Researcher: The target is a nuclear transport factor 2 family protein from Bacteroidota: MTTQEIANRLFELCKQGQSETAHNELYAAEAISTEKNMQGGLETATGMDAIREKNKKFQSMVEEVHGGYTNAPTVFGPYIFMEMGMDATMKGMGRMNMVEMCQYETKDGKIISERFFY

The starting nanobody, numbered sequentially along its chain, is: QVQLVESGGGMVQPGGSLRLSCAASGFTLDNYVFSWVRRAPGKGPEWVSYIVFFRGMEIYADSVKGRFTISRDNAKNTLYLQMNSLKPEDTALYYCARYPSIRTGSPSYWGQGTQVTVSS

Predicted starting complex, target first:
């Protein structure tokens, strides 16, 4: 798959709520996921088991959803950029309107890293 | 005209399974947040699950985690709720709901509901 084909498939799977399908089809086994932690430093999950566990933990913190979106991807070389947001009440933290830019890097027809900027 | 029609409800014994469908017409699914909401006899509405257009997430109420799965098929313009390991507490009228296309809001369209009854 080309980077553009990966971007299109990822976007469609995100719209369908099929993140596990996206991980199985589009991600390399040793992919990494990086974002800021609450202290301002960087936190990296290495490999798909760690990525799935991080996502499961985040989903468990959601108390109520008020809205969400993902914009269509922009492709540049091996990179995919997608803006997304969610308005949700989070357990112990109140209502938050979260907006991020998601960067995905592709190599050999797979996503090898994701990075969330916020 | 926007329409949501739920189906697939029925009577089932505890431990059983059902799959609910929500057929959409008058719009395409792919730009909206959706929820399954249930209303037990004499109770107010309780959200059950969301498909959220954010990192491809599916969100579940604690009472149904591990037992229920929300999904959708854009080609069939249909939202689903797979319900496994059903309990008497799951007895309710189940609705699907579409949120506004704005980034925040309350659900703006509802179906008529499909009844799920779990009893021995």

Modeller: Every structure and binding outcome here is computed, not measured.

Researcher: The binder's Ile51, in CDR2, grazes the target's Lys15, Gln16 and Gly17. Does Ile51Thr raise, lower or preserve binding?

Modeller: It lowers predicted binding sharply, leaving no reliable placement. Such light contacts hardly explain that; isoleucine may support the loop itself.

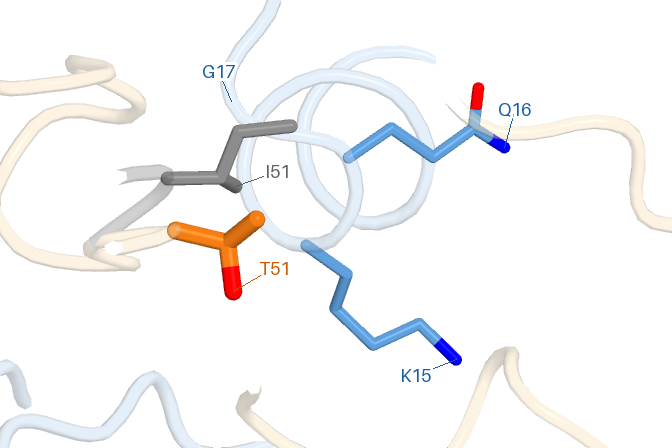
Ile51Thr, with the old side chain gray, the new one orange, and target Lys15, Gln16 and Gly17 blue. These views use one predicted model apiece and draw its polar contacts as dashes; the text follows the consensus of the predictions, so the two can differ.

Researcher: Phe54, also in CDR2, rests against target Phe58, Met84, Gly85, Met86 and Glu100. Is Phe54Asn likely to make the binder stickier?

Modeller: No, it is predicted to be far less sticky, with no trustworthy docking. A small polar amide probably cannot fill this largely greasy site.

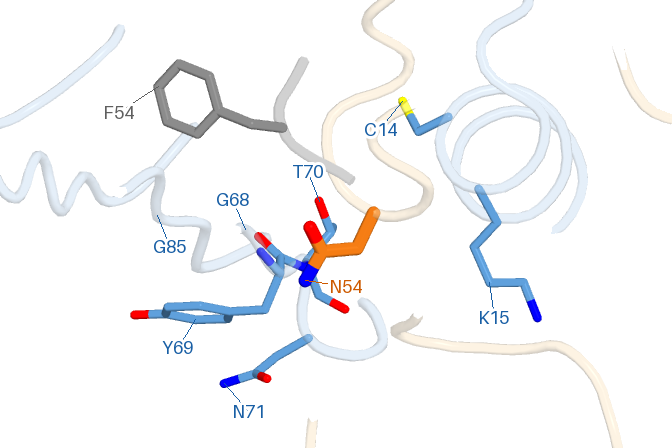
Phe54Asn, overlaid on the baseline's pose, with target Lys15, Tyr69 and Thr70.

Researcher: CDR2's Ile59 contacts target Gln59 and Val62. Does Ile59His gain or lose affinity?

Modeller: It loses a great deal of predicted affinity, and its position becomes uncertain. The polar ring may suit the target's valine poorly.

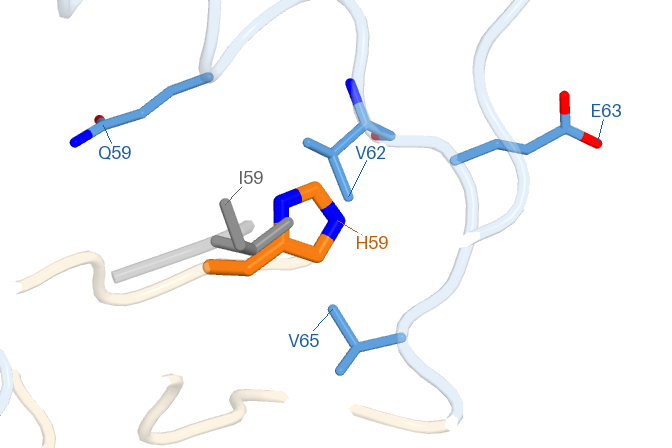
Ile59His beside target Gln59, Val62, Glu63 and Val65.

Researcher: In CDR2, Arg55 forms salt bridges with target Glu35 and Glu100 and touches Met84 and Phe116. Binder Met57 meets target Phe58, Gln59 and Met86. Is Arg55Tyr with Met57Thr neutral?

Modeller: No, it is modelled as highly detrimental, without a dependable complex. Lost charge pairing, lost hydrophobic contact or both could be responsible.

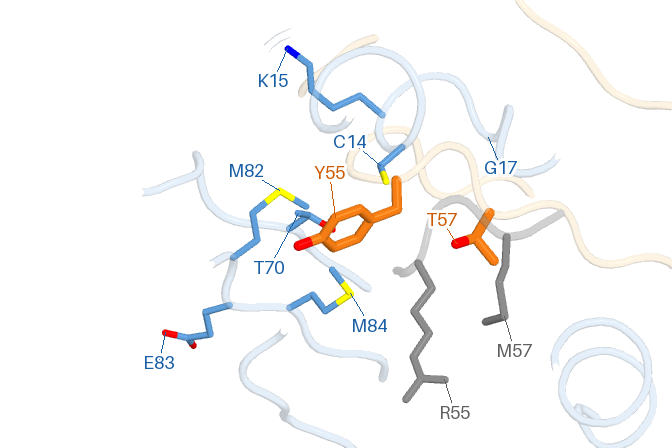
Arg55Tyr and Met57Thr, overlaid on the baseline's pose, with target Lys15, Thr70 and Met84.

Researcher: Back at Phe54, against the target's phenylalanine and methionines, does Phe54Thr make the binder less sticky?

Modeller: Yes, much less in the prediction, with no clear binding arrangement. Like asparagine, threonine probably offers too little hydrophobic surface.

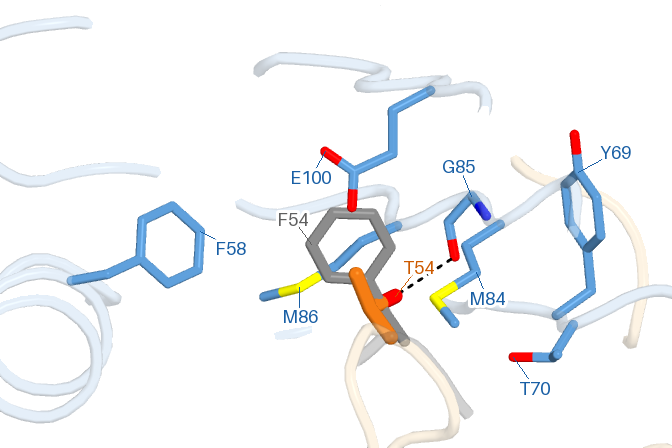
Phe54Thr among target Phe58, Met84, Met86 and Glu100.

Researcher: Arg55Met alone replaces the partner of target Glu35 and Glu100. Does it bind more tightly or more loosely?

Modeller: It is expected to bind far more loosely, and its contacts are unresolved. Methionine is long but uncharged, which suggests the salt bridges matter.

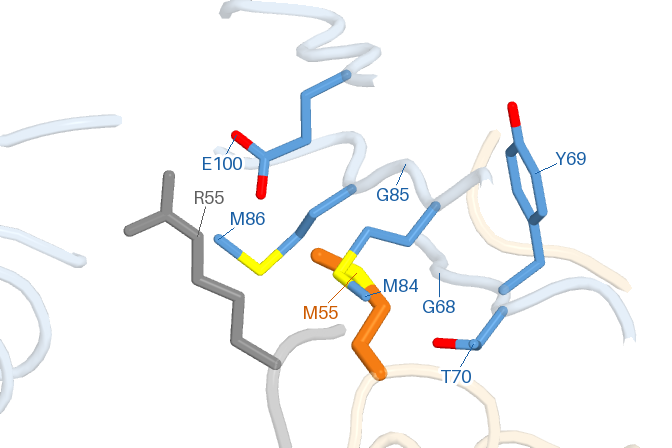
Arg55Met, overlaid on the baseline's pose, with target Met84, Met86 and Glu100.

Researcher: This round pairs Arg55Ile, at those same glutamates, with Tyr99Trp in CDR3, where tyrosine touches target His66. What happens to binding?

Modeller: Computed binding falls steeply, with no credible placement. Losing arginine could suffice, so tryptophan's effect is unknown. The starting design remains the baseline.

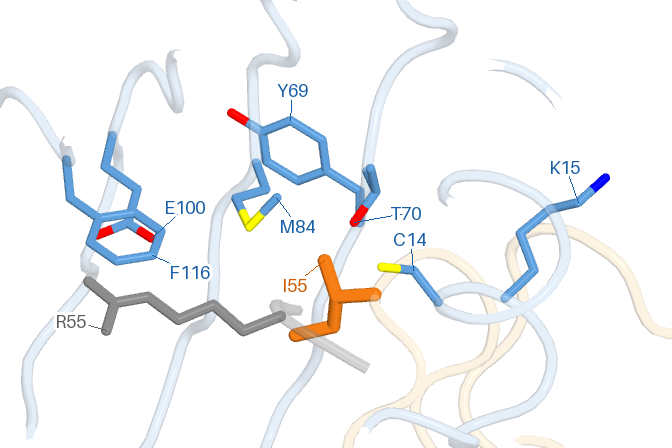
Arg55Ile, overlaid on the baseline's pose, with target Met84, Glu100 and Phe116.

Researcher: CDR2's Glu58 lies against target Gly17, while CDR3's Ser101 has no lasting contact. Do Glu58Ile and Ser101Asn together make the binder stickier?

Modeller: Yes, it is predicted to be far stickier, and this becomes the baseline. Ile58 still meets Gly17, and Asn101 brushes target Gly68 and Tyr69. Elsewhere, contacts form with target Val65 and Gly67, while others go, including a salt bridge to target Lys91. An uncharged side chain may sit better against glycine, but this round cannot separate the changes.

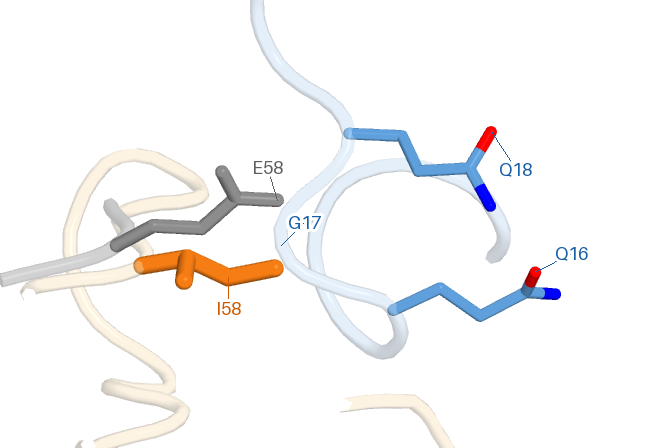
Glu58Ile beside target Gln16, Gly17 and Gln18.

Researcher: Binder Tyr99 now leans on target Val65 and His66. Does Tyr99His gain or lose affinity?

Modeller: It loses predicted affinity. Histidine only skims Val65, His66 and Gly67, perhaps being too polar to settle there.

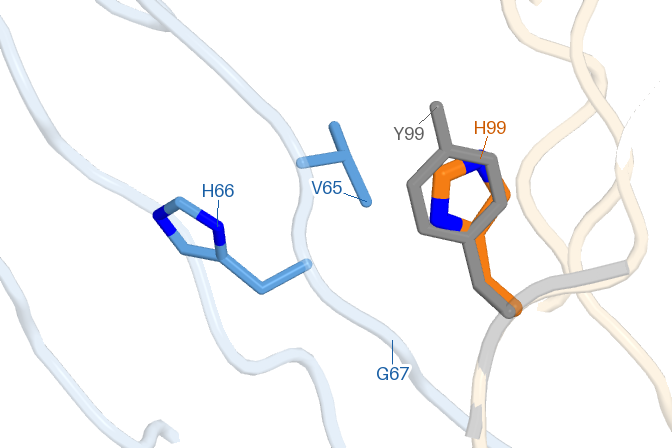
Tyr99His beside target Val65, His66 and Gly67.

Researcher: Phe34, in CDR1, makes no consistent contact with the target. Is Phe34Met neutral?

Modeller: No, it is modelled as beneficial and is kept. Met34 makes no regular contact either. Binder Phe54 gains target Met98, binder Phe53 trades target Phe11 and Cys14 for Gly68, and binder Val33 loses target Gly67. The benefit may come indirectly, through repacking beneath the loops.

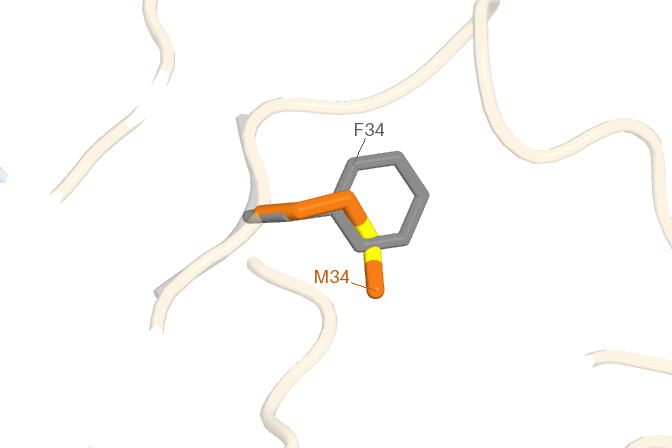
Phe34Met, with no target residue near enough to draw.

Researcher: Returning to Tyr99, by target Val65 and His66, does Tyr99Leu make the binder less sticky?

Modeller: No, the prediction is stickier, so it joins the baseline. Leucine nestles against both residues and Gly67. Binder Arg55 gains a backbone hydrogen bond to target Ser19, while binder Phe53 leaves Gly68. A compact nonpolar side chain seems to fit better than tyrosine or histidine.

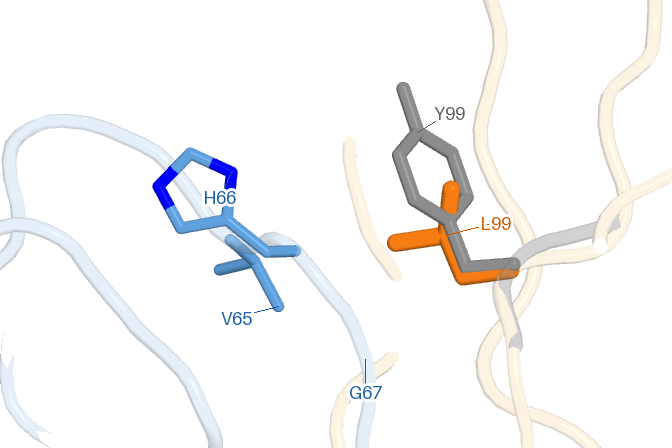
Tyr99Leu beside target Val65, His66 and Gly67.

Researcher: CDR3's Ile102 spans target Gly67 to Tyr69 and Gly85 to Asp87. Does Ile102Ser bind more tightly or more loosely than the baseline?

Modeller: Neither; predicted binding is about equal, and isoleucine stays. Serine retains only Gly68, adding a hydrogen bond between their backbones, and binder Arg103 loses its salt bridge to target Glu83. The new bond may offset the losses.

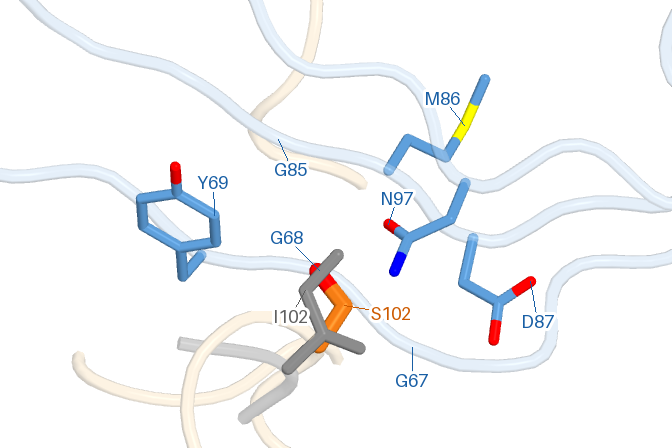
Ile102Ser near target Gly67 to Tyr69 and Gly85 to Asp87.

Researcher: CDR2's Tyr50 touches target Val65 and hydrogen-bonds to its backbone. Does Tyr50Val, with Ile102Leu at the site just discussed, raise, lower or preserve binding?

Modeller: The pair lowers computed binding. Val50 keeps the contact without the hydrogen bond, and Leu102 keeps isoleucine's partners except Gly85. Binder Ile59 also leaves target Gln59. The missing bond is a plausible cause, though neither change is isolated.

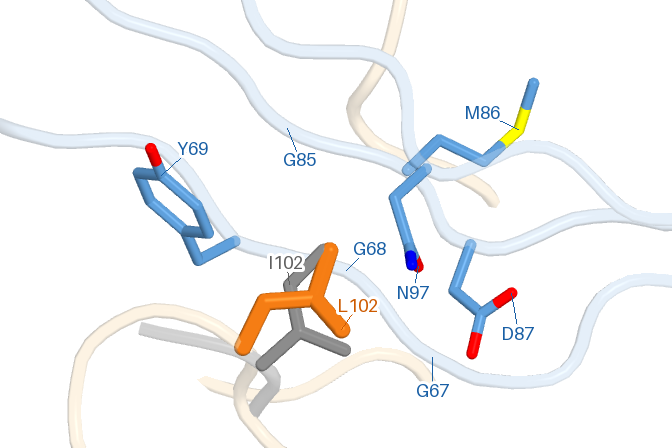
Ile102Leu near target Gly67 to Tyr69 and Gly85 to Asp87.

Researcher: Binder Asn101 lightly touches target Gly68 and Tyr69. Is Asn101Ser likely to make it stickier?

Modeller: No, it is expected to be less sticky. Serine has no stable contact, and binder Arg55 loses target Ser19 and Phe58 while nearing the positively charged target Lys54. Asparagine therefore appears to help in its own right, perhaps by influencing how the binder sits.

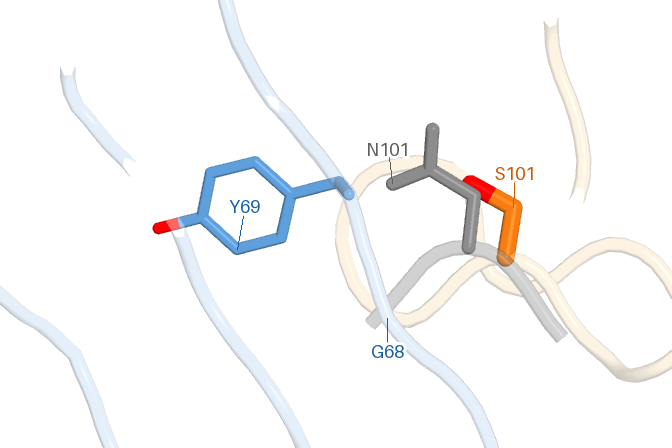
Asn101Ser beside target Gly68 and Tyr69.

Researcher: Binder Ile58 meets target Gly17 and makes a backbone hydrogen bond to Gln59. CDR3's Pro100 bonds backbone to backbone with target Gly68. Does Ile58Thr with Pro100Gly gain or lose affinity?

Modeller: It loses modelled affinity heavily. Thr58 stays against Gly17, Gly100 merely grazes target His66 and Gly67, and both hydrogen bonds disappear. Added polarity at 58, a floppier CDR3 or both could explain it.

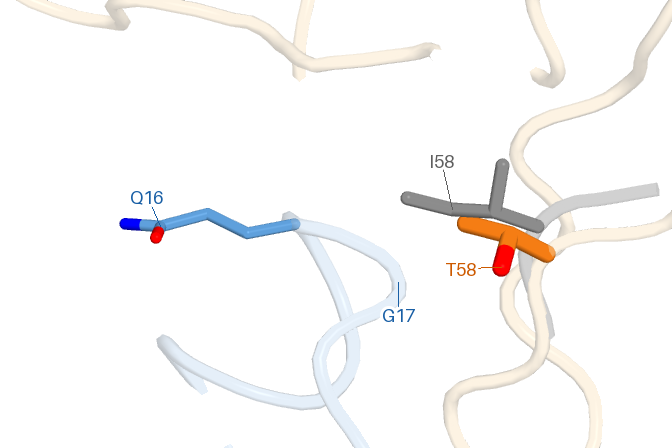
Ile58Thr beside target Gln16 and Gly17.

Researcher: CDR2's Gly56 hydrogen-bonds through its backbone to target Ser19. Is Gly56Ser neutral?

Modeller: Yes, roughly neutral in the prediction, so glycine stays. Serine preserves that bonding and rests against target Gly17 and Ser19, but binder Arg55 loses its bond to Ser19. These effects may cancel.

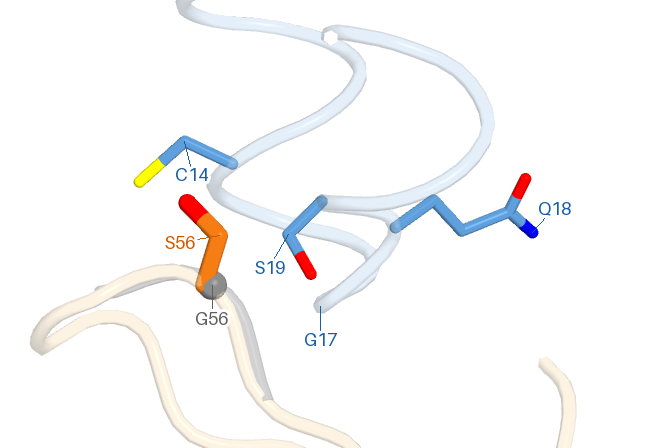
Gly56Ser among target Cys14, Gly17, Gln18 and Ser19.

Researcher: Which design ranks highest overall?

Modeller: The one carrying Phe34Met, Glu58Ile, Tyr99Leu and Ser101Asn. Its interface is confidently modelled, and it is predicted to bind far better than the start: QVQLVESGGGMVQPGGSLRLSCAASGFTLDNYVMSWVRRAPGKGPEWVSYIVFFRGMIIYADSVKGRFTISRDNAKNTLYLQMNSLKPEDTALYYCARLPNIRTGSPSYWGQGTQVTVSS

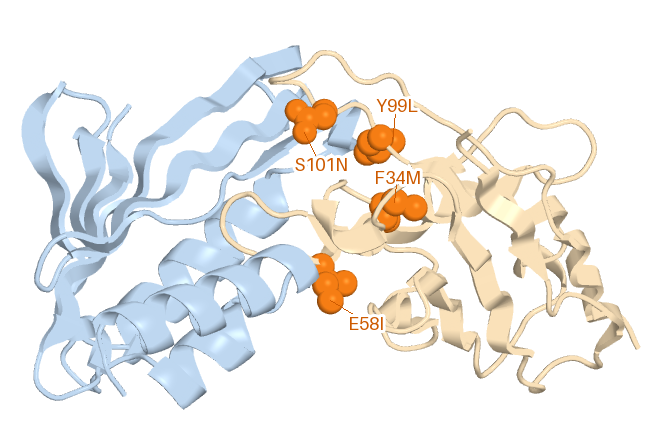
The final complex, with the target pale blue, the binder pale orange, and side chains differing from the start as orange spheres.

Researcher: What does this target want from a binder?

Modeller: The predictions favor a CDR2 with a large hydrophobic Phe54 against target Phe58, Met84 and Met86, and a positive Arg55 between target Glu35 and Glu100. They also favor isoleucine at binder positions 51 and 59. The binder's Tyr50, Met57, Ile58 and Pro100 look worth keeping, though that evidence comes from paired changes.

Along the target strand from Val65 to Tyr69, CDR3 fares best with nonpolar Leu99 and with Asn101, while methionine is preferred to phenylalanine at binder position 34, off the interface. Binder positions 56 and 102 tolerate serine. The predictions argue against removing the charge at 55, putting small polar residues at 51 or 54, or placing histidine at 59 or 99.